Researcher: The target is a dinitrogenase iron-molybdenum cofactor biosynthesis domain-containing protein, or possibly one domain of it, and the starting design is a 63-residue minibinder.

Target: MKVAVTSMGNSLDSQVSFVFGRCPYFIIADMENGDIKGDSSVENPAINERGGAGIKAAQFIANQEVEVLISGAVGPNAFDILKQVGIKAYMPKPGTVEENLKLLNDGQLEEIATPATGGPGAGGRGMGRGGMGRR

Starting binder: SLAERIRTTEAKIRYLEGLPDADSPRNMRKIVNLYIKLIRLQLAGNPQMRRMMRRNGIDPEAQ

Predicted complex (target, then binder):
Amino acid sequence: MKVAVTSMGNSLDSQVSFVFGRCPYFIIADMENGDIKGDSSVENPAINERGGAGIKAAQFIANQEVEVLISGAVGPNAFDILKQVGIKAYMPKPGTVEENLKLLNDGQLEEIATPATGGPGAGGRGMGRGGMGRR
Amino acid sequence: SLAERIRTTEAKIRYLEGLPDADSPRNMRKIVNLYIKLIRLQLAGNPQMRRMMRRNGIDPEAQ
């Protein structure tokens, strides 16, 4: 199972990022039988998009052939893309990427069933800025 | 062909994203639907991703 995690840094020891479209990195991990079999990091190509960062990030994640995403703050357009291509998203808990991968394996992360909505003036058009939304 | 469908879909996205009102609700809906189509076309040649889509209730052959 290939899992993507939004991350503040380039390793499993990095803190998770609670934003999706403009997170600094994605960590891509291959999970098997509860074990991390391999991982890599990728700088988020959508981080500098003028608009639609969430949409561009969702396309990028899908093209990494990811089955599961651990990320906070997925906006309505990005969420629709992920849902319609069959990628399940889970809300991270505070901690490292590795800790959150283990939490996912143990069923301890909550699936994101509804998109985040940006508050007024929160830059929610891209939804990659960590806006809290009315979730 | 698959490659032609991908190129055509990408071109439609570029056109809409270049409009002055690209961020209008109408045009954003069109853009999102085209990205969904594009991604499904790009994954169509991957048996693992097709199987994942079916497991999640997404028909990889549907439009």
């Amino acid at each position: 199972m290939k899992v993507a995690v939004t991350s503040m840094g380039n390793s499993l020891d990095s803190q998770v990022s609670f934003v999706f479209g403009r997170c600094p990195y994605f960590i891509i991990a291959d999970m098997e039988n509860g074990d991390i079999k391999g991982d890599s990091s990728v700088e988020n190509p959508a981080i500098n998009e003028r608009g639609g960062a969430g949409i561009k990030a969702a396309q990028f994640i899908a093209n990494q052939e990811v089955e599961v995403l651990i990320s906070g703050a997925v906006g309505p357009n990005a969420f629709d893309i992920l849902k319609q291509v069959g990628i399940k998203a889970y809300m991270p808990k505070p901690g490292t990427v590795e800790e959150n991968l283990k939490l996912l394996n143990d069923g301890q992360l909550e699936e994101i069933a509804t998109p985040a909505t940006g508050g007024p003036g929160a830059g929610g058009r891209g939804m990659g800025r960590g806006g809290m939304g009315r979730r | 062909s698959l490659a032609e469908r991908i190129r055509t879909t990408e071109a439609k996205i570029r056109y809409l994203e270049g409009l002055p009102d690209a961020d209008s609700p109408r045009n954003m809906r069109k853009i999102v639907n085209l990205y969904i189509k594009l991604i499904r076309l790009q994954l169509a040649g991957n048996p693992q991703m097709r199987r994942m889509m079916r497991r999640n209730g997404i028909d990889p052959e549907a439009q």

How does it sit?

Modeller: All structures and binding outcomes here are predictions, with no affinity measurements behind them. The binder's second helix lays Val32, Tyr35, Ile36 and Ile39 across a helical target surface that includes Ile55, Gln59, Ala62, Ile81 and Val85. Its third helix meets the target's loop residues Glu65, Glu67 and Gly86, while its first pairs Glu17 with target Lys56. Each new design is compared with the best so far, the template.

Researcher: If we introduce Asn46→Ser, in the loop after the second helix, should the binder improve?

Modeller: Yes, improvement is expected. The shorter serine keeps the hydrogen bond to target Glu65. Elsewhere, binder Arg29 gains a salt bridge with target Asp80, and binder Tyr35 leaves target Lys56. The local contact doesn't explain the gain, but Ser46 enters the template.

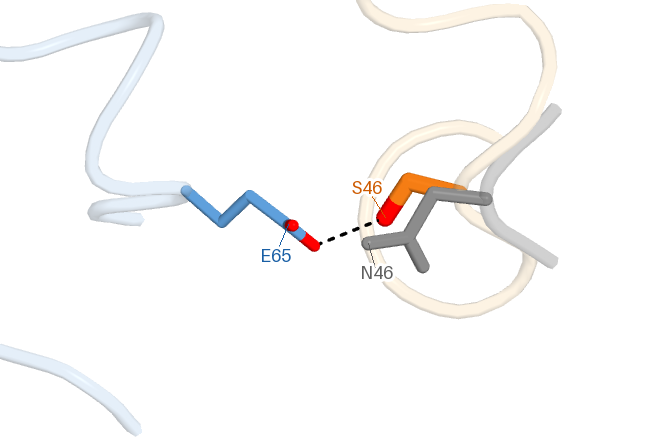
Asn46→Ser beside target Glu65, with the old side chain gray, the new one orange and target residues blue. Dashes in these pictures mark polar contacts in a single prediction; the text counts only contacts that most of the models share.

Researcher: With Tyr35→Ile and Ile36→Trp in the second helix, does it hold the target differently?

Modeller: Yes, its predicted hold is far weaker. Tyr35 lies against target Ile55 and Gln59, and Ile36 against target Ile81 and Gln84, but the new design has no reliable placement. Tryptophan may crowd the interface, though either change could be responsible.

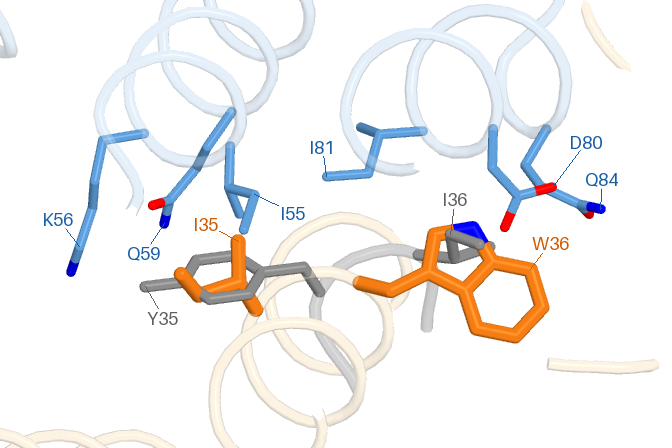
Tyr35→Ile and Ile36→Trp with target Ile55, Gln59, Ile81 and Gln84.

Researcher: What is the verdict on Tyr35→Ile alone?

Modeller: Unfavourable; predicted binding drops sharply. Isoleucine keeps target Gln59 but trades Ile55 for Ile81. The binder's Gln42 also loses its hydrogen bond to target Asn63, and its Met49 leaves target Val66. In this template, a compact branched chain apparently cannot replace the ring.

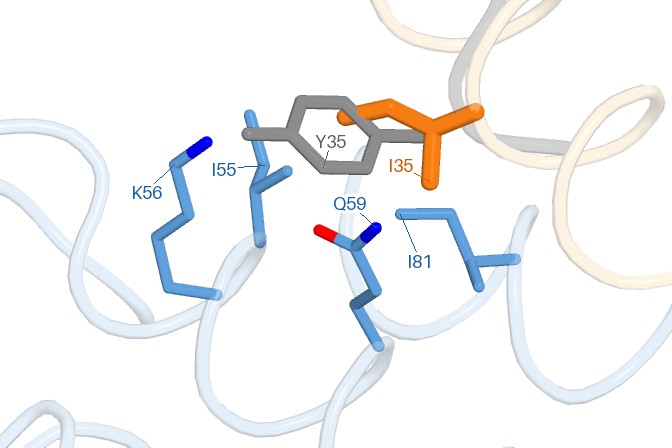
Tyr35→Ile among target Ile55, Lys56, Gln59 and Ile81.

Researcher: Would Met28→His and Leu38→Thr in the second helix, with Gln48→Glu in the third, improve it?

Modeller: No, expect a steep decline, with no dependable binding position. The original residues only graze the target: Met28 at Ile55 and Asn77, Leu38 at Gln59, and Gln48 at Glu65. Glutamate might repel Glu65, and threonine suits helices less than leucine does, but the effects can't be separated.

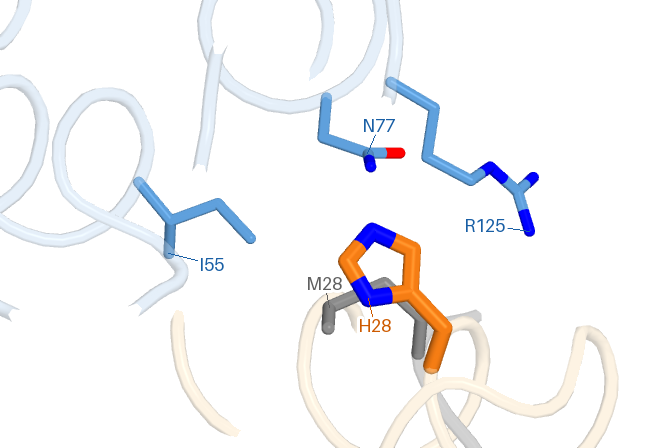
Met28→His near target Ile55, Asn77 and Arg125.

Researcher: Do Met49→Leu, Met52→Gln and Arg55→Lys, all in the third helix, alter its hold?

Modeller: Yes, it is predicted to lose much of its hold. In the template, the methionines cover target Glu65, Val66, Glu67 and Gly86, and Arg55 forms a salt bridge with Glu67. None of the replacements keeps a lasting contact, even though lysine preserves the charge.

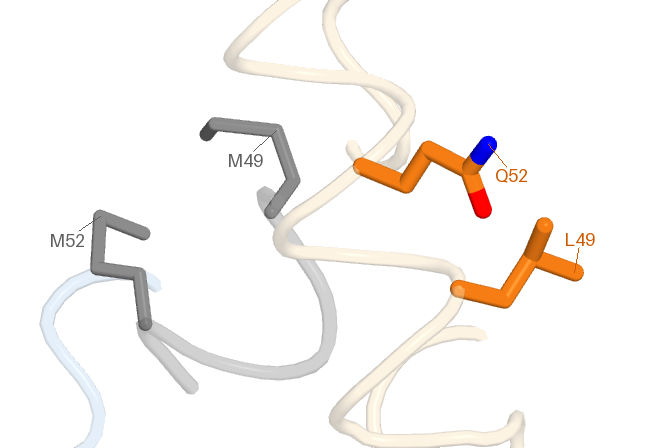
Met52→Gln and Met49→Leu, with the old binder laid onto the new pose and no target residue close enough to draw.

Researcher: How would you judge Met49→Asn and Asn56→Tyr in that helix, plus Ile58→Trp in the following loop?

Modeller: Strongly unfavourable for predicted binding. Positions 49 and 58 lose their target contacts, and Tyr56 rests against target Gly86 without asparagine's hydrogen bond to its backbone. The binder shifts, and its Arg29 parts from target Asp80. The large rings may be hard to accommodate, though no single change can be blamed.

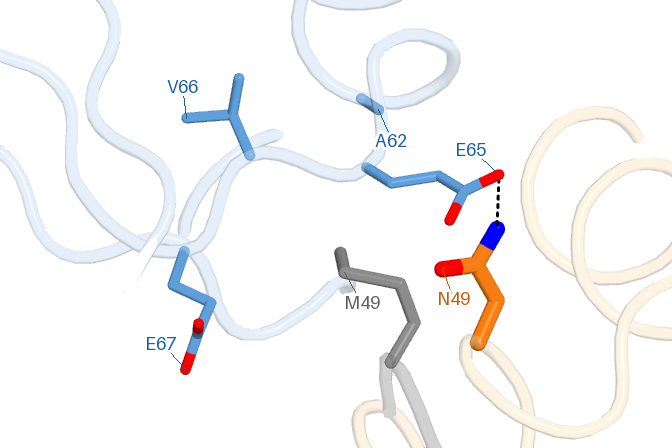
Met49→Asn near target Ala62, Glu65, Val66 and Glu67.

Researcher: Should Met52→His improve things?

Modeller: No, expect no meaningful change. Methionine lies against target Glu67 and Gly86, whereas histidine hydrogen-bonds to the backbone of both. Binder Met53 reaches target Val85, but binder Asn56 loses its bond to Gly86. The gains and losses may cancel, and the template keeps Met52.

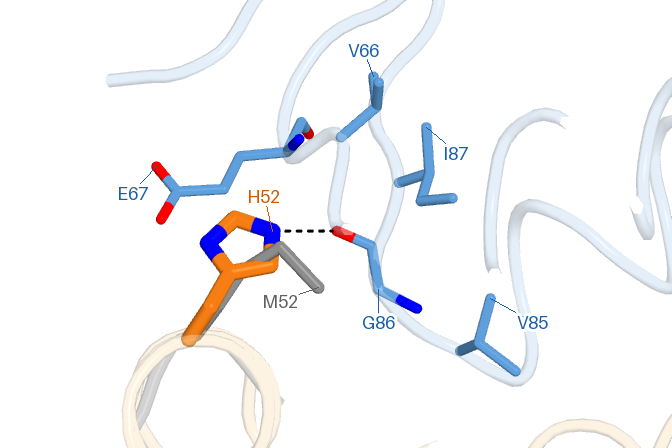
Met52→His beside target Glu67, Val85 and Gly86.

Researcher: Does it hold on differently with Tyr35→Asn and Ile58→Thr?

Modeller: Yes, far less well in the prediction. Asn35 touches target Ile55 but no longer Gln59. Thr58 hydrogen-bonds to the backbone of target Gln84 but gives up Val85. Both changes trade nonpolar surface for small polar groups, which probably costs more than the new bond returns.

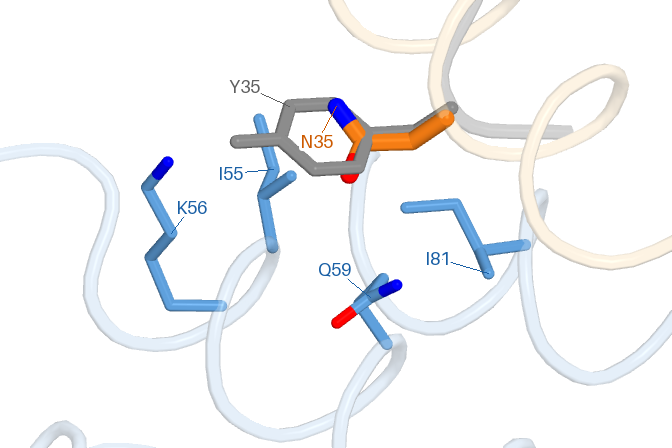
Tyr35→Asn among target Ile55, Lys56, Gln59 and Ile81.

Researcher: Your verdict on Arg29→Gln, early in the second helix, with Met49→Leu and Ile58→Leu?

Modeller: Unfavourable; predicted binding goes down. Neutral Gln29 cannot keep the salt bridge to target Asp80. Leu49 moves from target Glu65 and Val66 to Val85, while Leu58 preserves contact with target Gln84 and Val85. The lost charge pair is a plausible cause, but it isn't isolated.

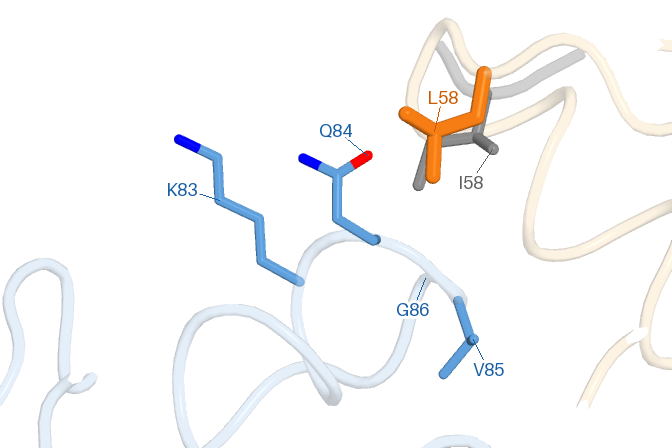
Ile58→Leu beside target Lys83, Gln84, Val85 and Gly86.

Researcher: Should we expect more from Leu43→Tyr, late in the second helix?

Modeller: Yes, improvement is expected. Leucine meets only target Ala62. Tyrosine spans Ala62 and Val85 and hydrogen-bonds to the Ala62 backbone, so a ring with a polar tip seems to suit this spot. Although binder Gln42 loses its bond to target Asn63, Tyr43 joins the template.

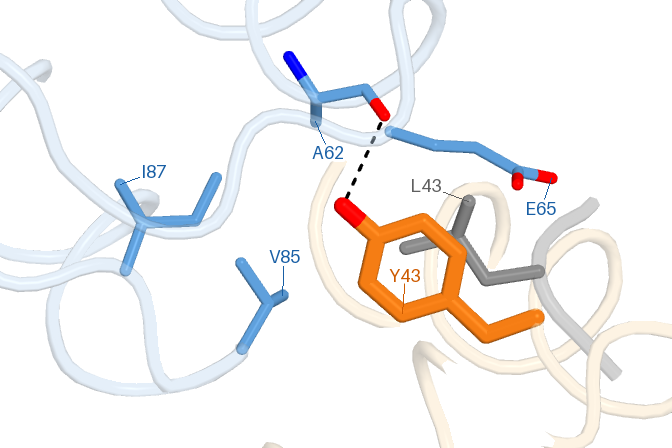
Leu43→Tyr among target Ala62, Glu65, Val85 and Ile87.

Researcher: Does Val32→Asn, in the same helix, affect the hold?

Modeller: Yes, the modelled hold weakens greatly, and the binder's placement becomes uncertain. Valine nestles among target Ile55, Asn77 and Ile81. An amide between those isoleucines would probably shed water without finding enough hydrogen-bond partners in return.

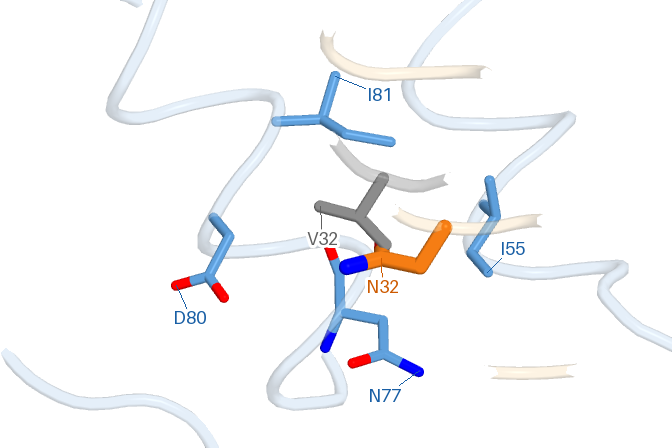
Val32→Asn among target Ile55, Asn77, Asp80 and Ile81.

Researcher: And the verdict on Tyr43→Asn?

Modeller: Unfavourable; predicted binding falls a long way. Asparagine hydrogen-bonds to target Asn63, as binder Gln42 now does again, but it abandons target Ala62 and Val85. Polar bonds nearby apparently don't compensate for uncovering that nonpolar patch.

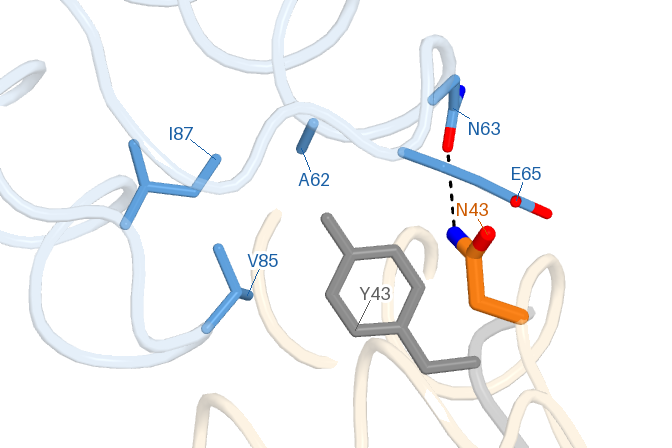
Tyr43→Asn near target Ala62, Asn63 and Val85.

Researcher: Would Tyr35→Val, Gln48→Arg and Met52→His together improve the binder?

Modeller: Yes, improvement is expected, and all three enter the template. Gln48 offers a hydrogen bond to target Glu67, whereas arginine forms salt bridges with Glu65 and Glu67 and bonds to the Glu65 backbone, despite the target's positive Lys2 nearby. His52 again bonds to the target backbone at Glu67 and Gly86. Val35 touches target Gln59 and Ile81, giving up Ile55 and Lys56. Matching the acidic loop plausibly helps, but the credit belongs to the combination.

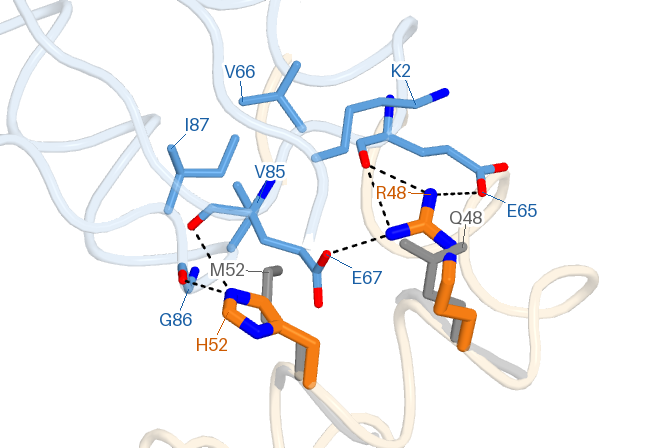
Met52→His and Gln48→Arg with target Lys2, Glu65, Glu67 and Gly86.

Researcher: Does swapping in Arg48→Ile make a difference to the hold?

Modeller: Yes, it is predicted to loosen. Isoleucine makes no stable target contact, so the salt bridges and backbone bond go. This suggests that arginine's attraction to the target's glutamates outweighs any repulsion from its Lys2.

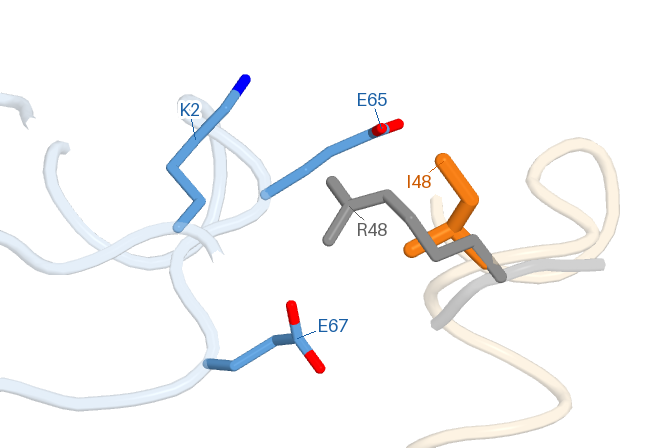
Arg48→Ile near target Lys2, Glu65 and Glu67.

Researcher: How do you rate Ile36→Gly?

Modeller: Neutral; predicted binding is flat. Isoleucine lies against target Asp80, Ile81 and Gln84, while glycine only brushes Gln84 and Val85. Binder Asn33 and Arg40 gain hydrogen bonds to Gln84, perhaps compensating, though other contacts go, including binder Arg55's salt bridge to target Glu67. The contacts don't fully explain this tolerance. Ile36 stays.

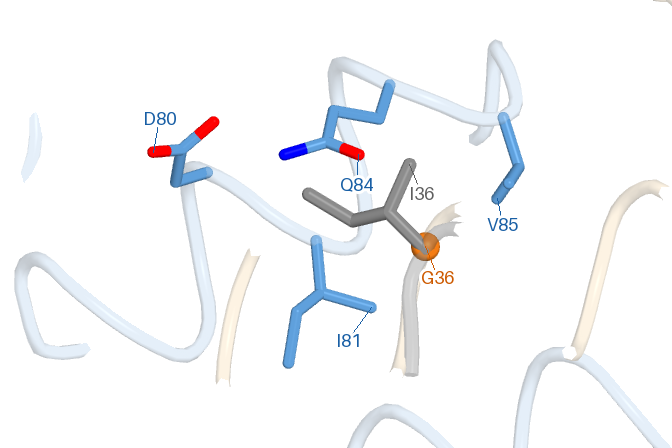
Ile36→Gly beside target Asp80, Ile81, Gln84 and Val85.

Researcher: Should Lys37→Arg, in the second helix, bring an improvement?

Modeller: No, expect no meaningful change. Neither side chain engages the target consistently, and the charge is conserved. The template keeps Lys37.

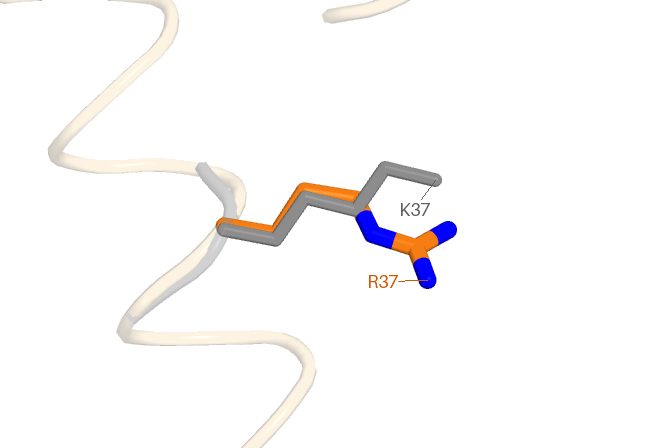
Lys37→Arg, with no target residue close enough to draw.

Researcher: Does Arg51→Ala, in the third helix, alter the hold?

Modeller: Not really; it is predicted to be much as before. Neither residue has a lasting target partner, and alanine suits a helix. The template keeps Arg51.

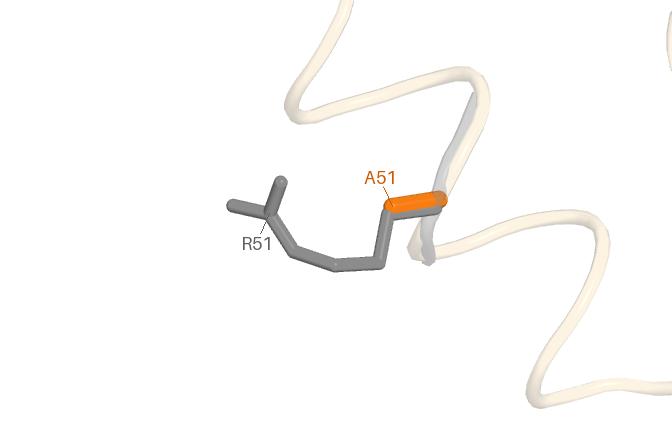
Arg51→Ala, with no target residue close enough to draw.

Researcher: What about Val35→Ile with Gly45→Leu, at the end of the second helix?

Modeller: Favourable; predicted binding goes up, and both are kept. Ile35 meets target Gln59 and Ile81, as valine does, with slightly more bulk. Neither residue at 45 engages the target, though leucine may steady the helix. Binder Arg40 gains a hydrogen bond to target Gln84, binder His52 moves a backbone bond from target Glu67 to Val85, and binder Ser46 releases target Glu65. Neither change can take sole credit, but Ile35, so costly in an earlier template, is accommodated here.

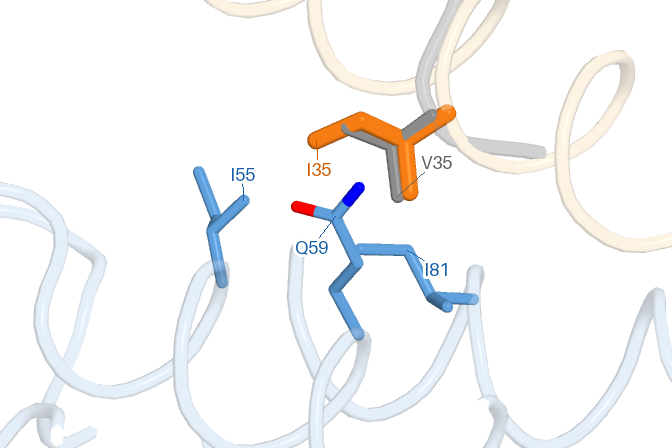
Val35→Ile among target Ile55, Gln59 and Ile81.

Researcher: Which design is best overall?

Modeller: That last one, carrying Tyr35→Ile, Leu43→Tyr, Gly45→Leu, Asn46→Ser, Gln48→Arg and Met52→His. It is predicted to bind far better than the starting design, and its interface is modelled with confidence.

Final binder: SLAERIRTTEAKIRYLEGLPDADSPRNMRKIVNLIIKLIRLQYALSPRMRRHMRRNGIDPEAQ

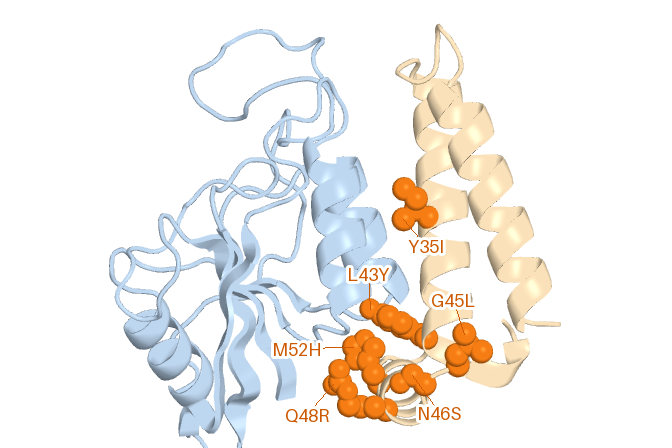
The final complex, with the target pale blue, the binder pale orange and side chains that differ from the start as orange spheres.

Researcher: So what does this target want from a binder?

Modeller: The predictions favour a nonpolar second-helix face, with Val32 against the target's Ile55 and Ile81, Ile39 against its Ala62 and Val85, and Tyr43 covering that same pair while bonding to the backbone. Position 35 does best with a hydrophobic or aromatic side chain, but which one depends on the surrounding design.

Around that face, they favour complementary charges, especially binder Arg48 at target Glu65 and Glu67. The best design also pairs its Arg55, Arg29 and Glu17 with target Glu67, Asp80 and Lys56 respectively, and bonds its Arg40 and His52 to the target backbone from Gln84 to Gly86. Binder positions 37 and 51 tolerate the changes tried, and 36 even accepts glycine.

They argue against small polar residues at binder positions 32 and 43, and against replacing Arg48 with a nonpolar side chain. Less certainly, since these come only in combinations, they discourage asparagine at 35, glutamate at 48, tryptophan at 36 or 58, and replacing Met49.